The target is an acyl carrier protein from Streptomyces, with this sequence: MMTEQDVQAFGAQALASLLKDYFNLPADKLSPTATIEELGLDSLGLMELVVVLEERTGADLNDRLSDISPSDTLEQVAATIESAVVGSSLGEGLG

The starting design is a 65-residue minibinder: SITFKELFEEEYEEMMEEFEELAKFSPIFAELVENAKKADSFVDKYLWLRDLRENEEFFREILAQ

In silico complex, binder last:
Amino acid sequence: MMTEQDVQAFGAQALASLLKDYFNLPADKLSPTATIEELGLDSLGLMELVVVLEERTGADLNDRLSDISPSDTLEQVAATIESAVVGSSLGEGLG
Amino acid sequence: SITFKELFEEEYEEMMEEFEELAKFSPIFAELVENAKKADSFVDKYLWLRDLRENEEFFREILAQ
């Protein structure tokens, strides 16, 4: 069972680290206020990110893709992912 | 504003049309395309799309021979 610290540790810093390490994005572009489109991520790049996140967290992120847009910042995207991860841990059994 | 889901759906449809054209020349690739069409979720659609892209490069090299 994931703790709240584990969930929060997957926030903006964890997302930036993943983008740096897996996607080879420059660290100076990975501020919390940088947008997805400023980072140069297209829809396929973001889907690869989602695949990696599902593999690492076990969460189902399919229903969250309508909540993300190219103008969202890294911290907004991280918040959406964190919400989905927490929802999977606490409420996934409702469906 | 347009969402990531909508952008992916448009790109997925365009890429699948290109794969269907290639499938006309390779029964093995055609089977992969038909299996990819059975995907029910965005993540599964993307995983098949990624696999099709890798196989497309291989089949185009063969067809160019």
């Amino acid at each position: 069972m994931m703790t709240e610290q584990d969930v929060q540790a997957f926030g903006a810093q964890a997302l930036a680290s993943l983008l740096k390490d897996y996607f080879n994005l420059p660290a100076d572009k990975l501020s919390p206020t940088a947008t997805i489109e400023e980072l140069g991520l297209d829809s396929l790049g973001l889907m690869e990110l989602v695949v990696v996140l599902e593999e690492r967290t076990g969460a189902d992120l399919n229903d969250r893709l309508s909540d993300i847009s190219p103008s969202d910042t890294l911290e907004q995207v991280a918040a959406t992912i964190e919400s989905a991860v927490v929802g999977s841990s606490l409420g996934e059994g409702l469906g | 504003s347009i969402t990531f889901k909508e952008l992916f759906e448009e790109e997925y449809e365009e890429m699948m049309e290109e794969f269907e054209e290639l499938a006309k020349f390779s029964p093995i690739f055609a089977e992969l395309v038909e299996n990819a069409k059975k995907a029910d979720s965005f993540v599964d659609k993307y995983l098949w799309l990624r696999d099709l892209r890798e196989n497309e490069e291989f089949f185009r090299e063969i067809l160019a021979q």

The site is a helical stretch of the target from S43 to E54, together with N62, L65, S66 and the loop from I68 to P70. It is largely nonpolar in the middle, around L44, M47 and V51, with the acidic D42, E48 and E54 nearby. The binder approaches with its first helix, which carries F4, F8, E11 and M15, and its third, which carries F42, V43, Y46, L47 and R50. All structures and binding effects here are computed, and experiments would be needed to confirm them. Each variant is built on the best design so far, the template, and compared with it.

With F8H, predicted binding is greatly reduced. In the template, F8 lies against the target's L44 and M47, and with histidine there the complex has no reliable placement. A smaller, more polar ring is probably a poor partner for two greasy side chains.

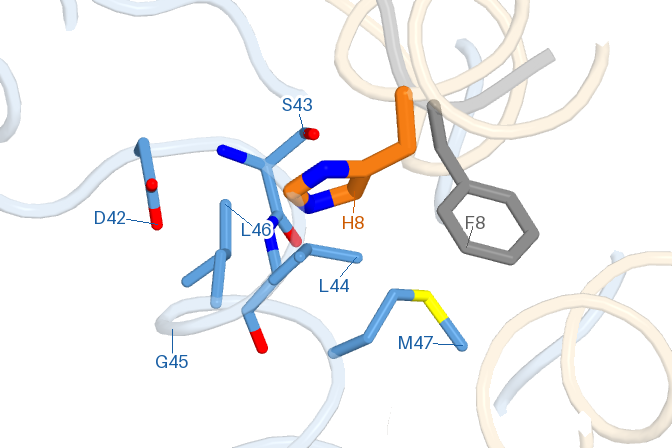
F8H overlaid on the template's pose near target S43, L44, L46 and M47, with the old side chain gray, the new one orange and target residues blue. Here and below, any dashes link polar atoms that lie close in one sampled model; the text goes by what most predictions agree on, which may be fewer bonds.

T3I leaves predicted binding essentially unchanged. This residue sits in the loop before the first helix and touches the target's S66 as either threonine or isoleucine, while the binder's K5 slips off target L65. A small polar neighbor seems to offer little to the extra hydrocarbon, and the template keeps T3.

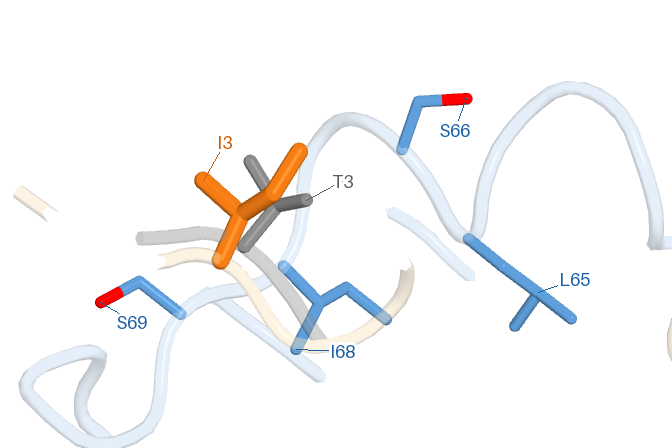
T3I beside target L65, S66, I68 and S69.

Y46N sharply reduces predicted binding. The tyrosine, on the third helix, rests against the target's L44, M47, E48 and V51 and makes a hydrogen bond to E48. The variant yields no trustworthy pose. Asparagine can form hydrogen bonds, but it is presumably too short and polar to cover that surface.

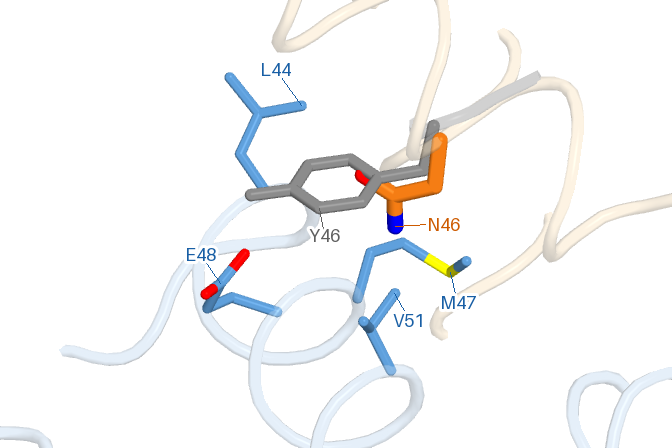
Y46N overlaid on the template's pose, with target L44, M47, E48 and V51.

With F4A+E11D, predicted binding is improved. F4 lies against the target's S43, L46 and I68 and makes a backbone hydrogen bond to I68. Alanine keeps that bond and the contact with I68, and adds a backbone bond to target L65, perhaps because losing the ring lets the two main chains settle together.

Further along the first helix, E11 bonds to target S43 and touches L44, but also sits close to the like charge of D42. The shorter aspartate keeps the hydrogen bond without that close approach, at the cost of the L44 contact, and the binder's K5 also leaves target S66. Either swap could account for the gain, and both go into the new template.

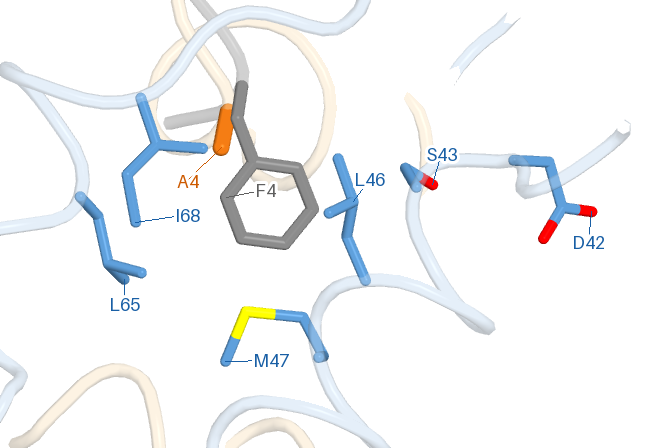
F4A among target D42, S43, L46, M47, L65 and I68.

Predicted binding is much reduced by Y46M, and no dependable pose emerges. Methionine is hydrophobic and fairly long, but it has neither the flat ring nor the hydroxyl, so it cannot reproduce the tyrosine's hydrogen bond to target E48.

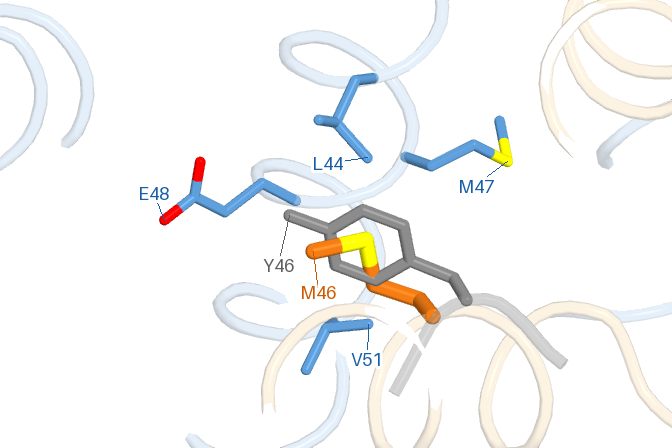
Y46M facing target L44, M47, E48 and V51.

F8K brings a large reduction in predicted binding. As with histidine, the binder cannot be placed with any certainty once the phenyl ring is taken from the target's L44 and M47. Lysine would put a charge into that nonpolar contact, and the two results together suggest that polarity is unwelcome here.

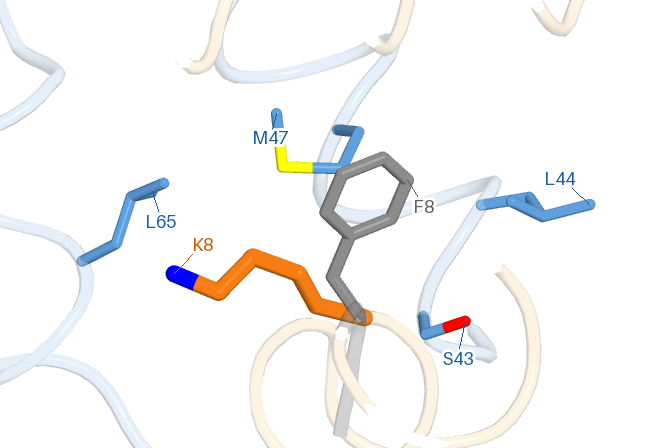
F8K overlaid on the template's pose, near target S43, L44, M47 and L65.

For V43S+Y46A, predicted binding is heavily reduced. The binder's V43 sits against target E54 and N62, with a backbone hydrogen bond to N62, and serine exchanges all this for a hydrogen bond to E54. Alanine at 46 reaches only target M47, and A4 loses its backbone bond to target L65. New contacts, including a salt bridge from the binder's R53 to target D42, do not compensate. Removing the tyrosine is a likely cause, though the serine may contribute.

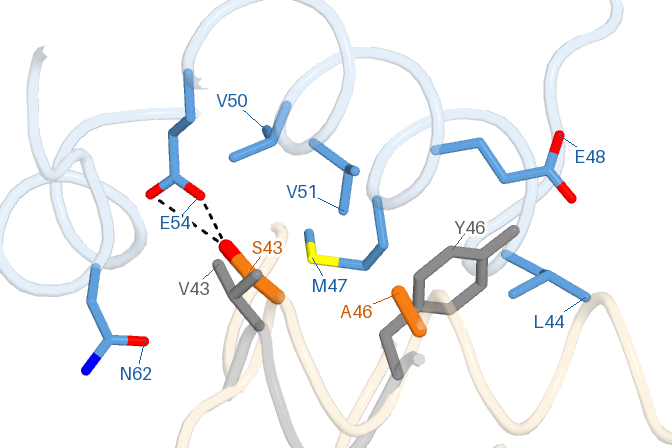
Y46A and V43S with target L44, M47, E48, V50, V51, E54 and N62.

Y46H+R53Y also leaves predicted binding far lower. Histidine still bonds to target E48 and touches L44 and M47, but no longer lies against E48 or V51. At binder position 53, tyrosine leans on target L44, which arginine only grazes, while F8 loses its own contact with that leucine. The two effects cannot be separated, but keeping a hydrogen bond to E48 is not enough to protect this variant.

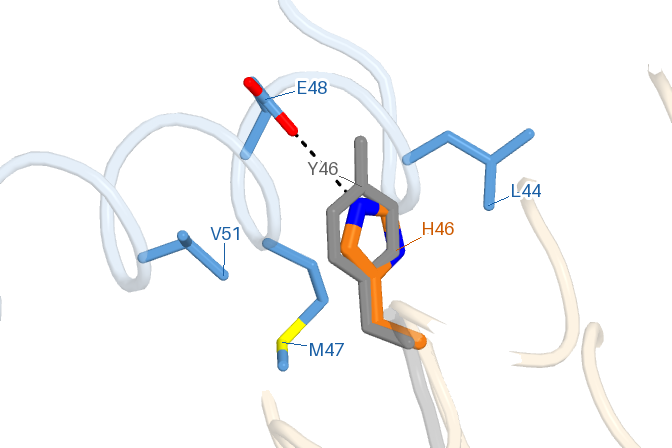
Y46H beside target L44, M47, E48 and V51.

With M15W+Y46R, predicted binding is strongly reduced, and there is no credible pose to inspect. M15, on the first helix, normally touches target L44, where tryptophan may be too bulky. Arginine at 46 could in principle pair with target E48, but it would also lay a charged group across the nonpolar patch. Either swap could be responsible.

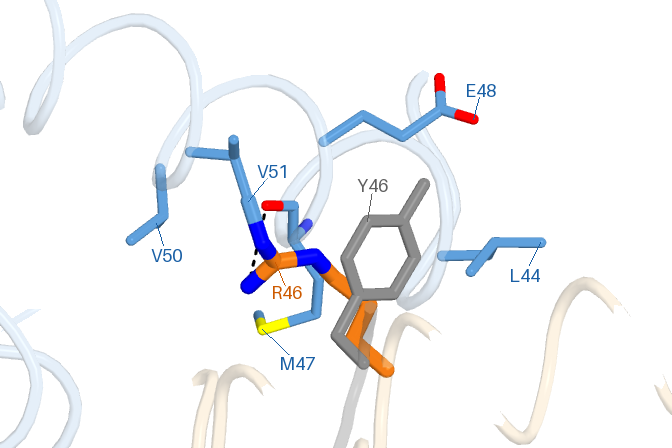
Y46R with target L44, M47, E48, V50 and V51.

F42L improves predicted binding. Both phenylalanine and leucine at this third-helix position rest against target L65 and make a backbone hydrogen bond to N62, so the contacts do not explain the gain. The smaller side chain may simply fit more comfortably while staying hydrophobic. L42 joins A4 and D11 in the template.

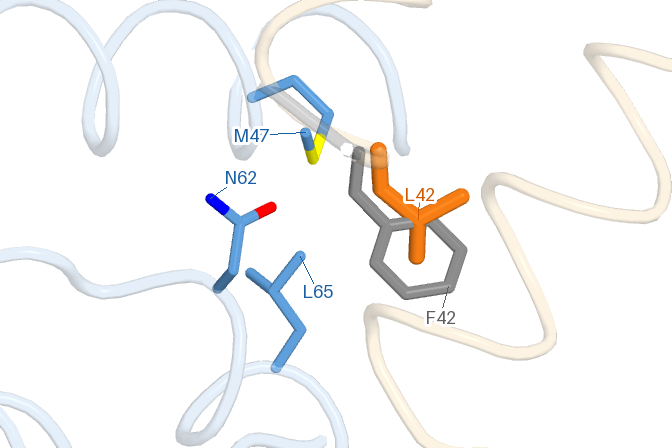
F42L next to target M47, N62 and L65.

Predicted binding is about the same with L7A+V43T. On the first helix, L7 touches target S43, which alanine hardly reaches. Threonine at binder position 43 has much the same branched shape as valine and keeps its contacts with target E54 and N62, adding a contact with V51 and another hydrogen bond to N62. Both swaps may be neutral, or a gain may offset a loss. Neither is carried forward.

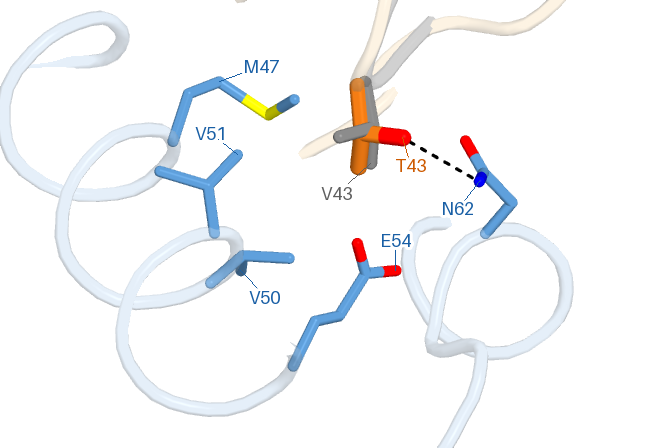
V43T among target M47, V50, V51, E54 and N62.

L42A+Y46M reduces predicted binding considerably. Alanine at 42 only brushes the target and lacks leucine's backbone bond to N62. Methionine at 46 touches target M47, E48 and V51, but loses L44 and the hydrogen bond to E48. Elsewhere, the backbone bonds that the template's A4 and K5 make to target L65 disappear, as does the contact it has between R53 and target L44. Since Y46M is already damaging alone, the cost of the alanine is unclear.

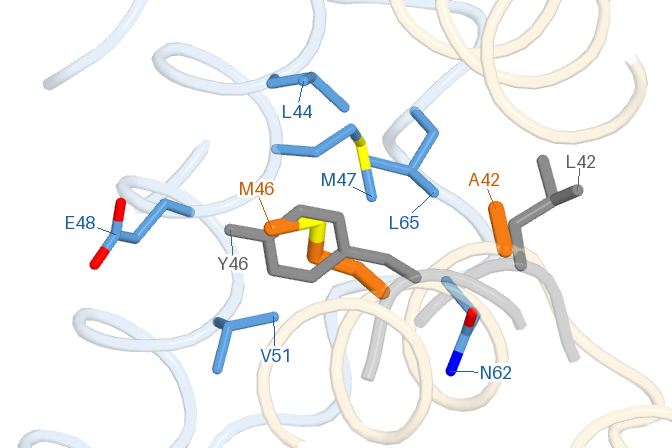
Y46M and L42A with target L44, M47, E48, V51, N62 and L65.

With L47F+R50I, predicted binding is again greatly reduced. Phenylalanine at binder position 47 meets target V51, as leucine does. Isoleucine at 50, however, makes no lasting contact, whereas arginine forms a salt bridge with target E48. Y46 loses its hydrogen bond to the same glutamate, and the binder's V43 and R53 come away from target E54 and L44, respectively. Leaving E48 without either partner is the most plausible explanation, although the larger ring at 47 could also shift the helix.

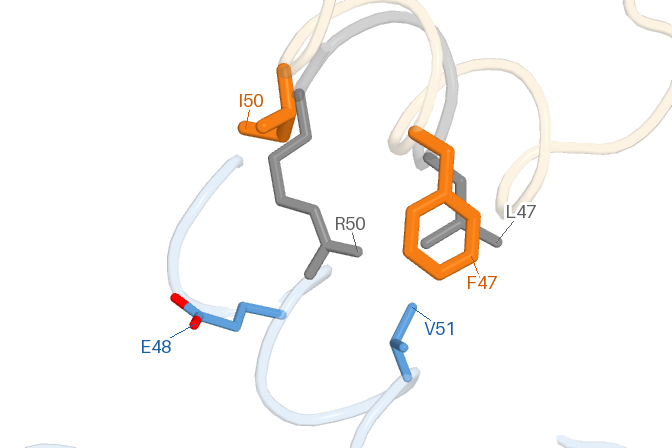
L47F and R50I opposite target E48 and V51.

L7A+Y46M gives a large reduction in predicted binding. A7 only skims target S43 and P70. Methionine reaches all four of the tyrosine's neighbors but makes no hydrogen bond to E48. The backbone bonds from K5 to target L65 and from L42 to target N62 are lost, along with M15's contact with target L44, and a few new contacts, including the R53 salt bridge to target D42, do not make up for them. L7A is tolerated alongside V43T, which points toward the methionine.

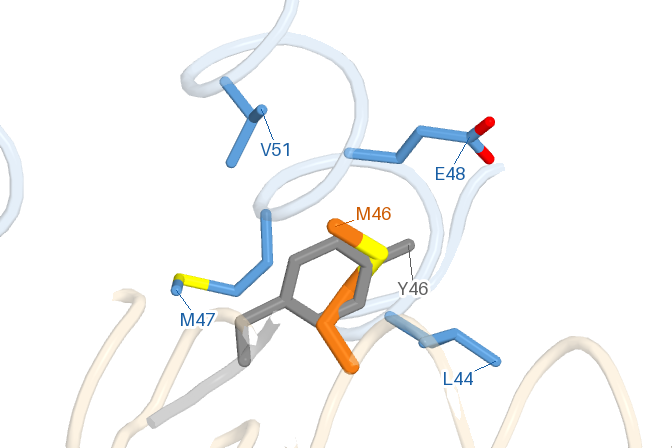
Y46M against target L44, M47, E48 and V51.

Predicted binding is far lower with I2M+Y46M too. In the opening loop, I2 makes a backbone hydrogen bond to target S69, whereas M2 has only a glancing contact with S69 and P70. M46 again covers the patch without bonding to E48. The first helix gains contacts with target S43 and P70, but K5 and L42 lose their backbone bonds to the target. Any separate effect of I2M is masked.

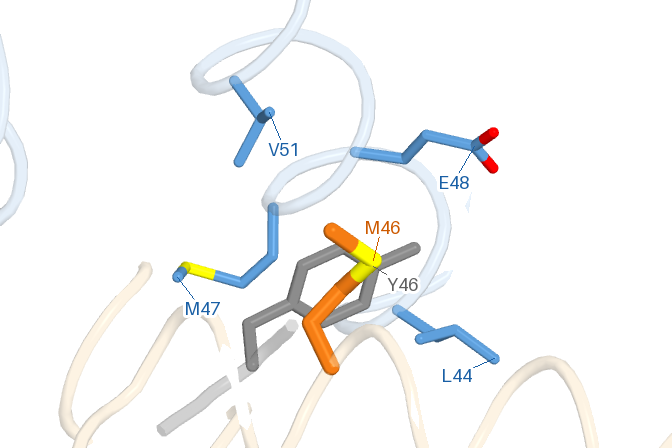
Y46M near target L44, M47, E48 and V51.

Y46M alone, now on the template containing L42, still greatly reduces predicted binding. This time there is a pose to read: methionine touches target L44, M47, E48 and V51, with no hydrogen bond to E48. The binder's F8 and D11 gain contact with target S43, and its V43 with V51, but M15 leaves target L44 and L42 loses both N62 and L65. This one swap disturbs contacts on both helices, suggesting that the tyrosine helps set how the whole binder sits.

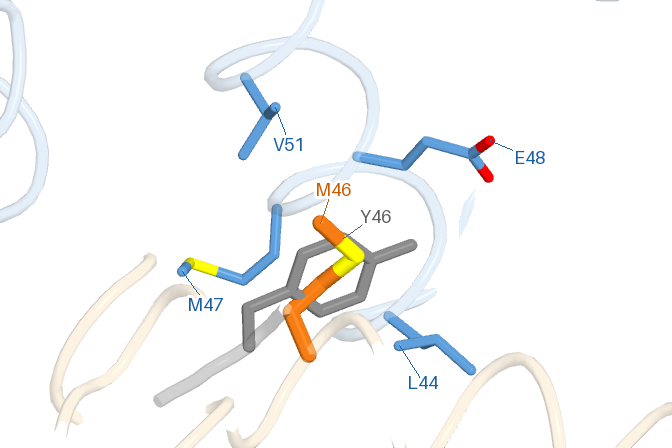
Y46M with the surrounding target residues L44, M47, E48 and V51.

For Y46M+I62A, predicted binding is much reduced. Binder position 62, late in the third helix, makes no sustained contact with the target as either isoleucine or alanine. M46 once more keeps the packing and lacks the hydrogen bond. Despite a few added contacts with target S43 and M47, A4 and K5 lose their backbone bonds to target L65, and M15 loses target L44. The tyrosine swap is probably sufficient to explain the result.

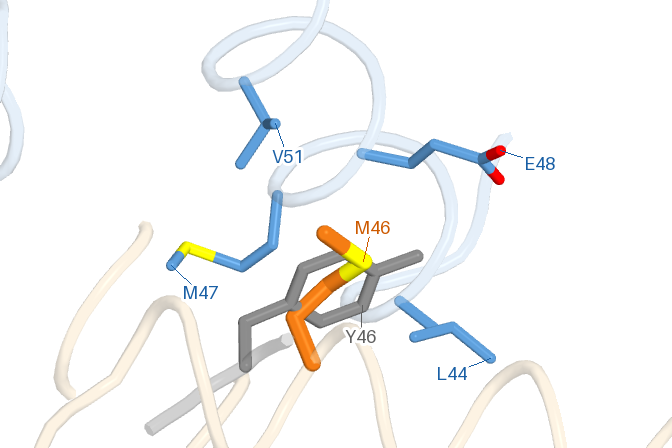
Y46M alongside target L44, M47, E48 and V51.

The best design overall carries F4A+E11D+F42L. Its predicted binding is greatly improved over the starting design, and its interface is modelled with confidence. Its sequence is: SITAKELFEEDYEEMMEEFEELAKFSPIFAELVENAKKADSLVDKYLWLRDLRENEEFFREILAQ

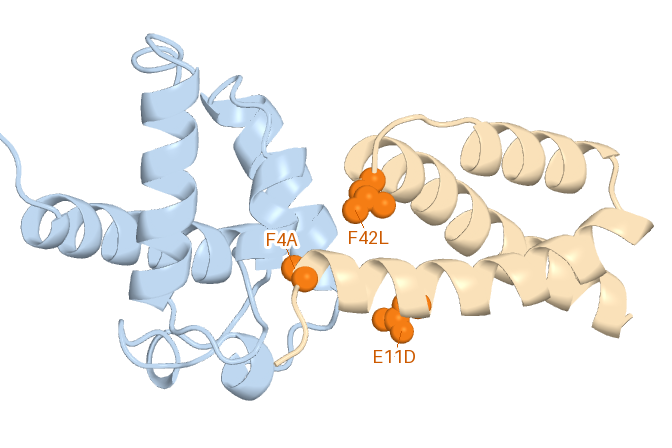
The whole final complex, with the target pale blue, the binder pale orange and the side chains that differ from the start as orange spheres.

Against this target, the predictions favor a binder built around two aromatic residues. F8 covers the target's L44 and M47, and neither histidine nor lysine substitutes for it. Y46 spans L44, M47 and V51 while bonding to E48, and every variant that replaces it fares far worse, so it appears to need both its broad ring and its polar tip. R50 gives E48 a second partner and is best kept positive, though it is only tested together with another swap.

Around that core, the predictions favor more modest side chains. Leucine is preferred to phenylalanine at binder position 42, against target L65. As a pair, alanine at 4 and aspartate at 11 allow backbone bonds to target L65 and I68 and a hydrogen bond to S43, without crowding the charge of D42. Binder position 43 accepts a small branched residue beside target E54 and N62, and positions 3 and 7 appear to have some latitude. The changes to avoid are polarity at 8, any of the tested replacements for tyrosine at 46, and swaps that leave the target's E48 without its partners.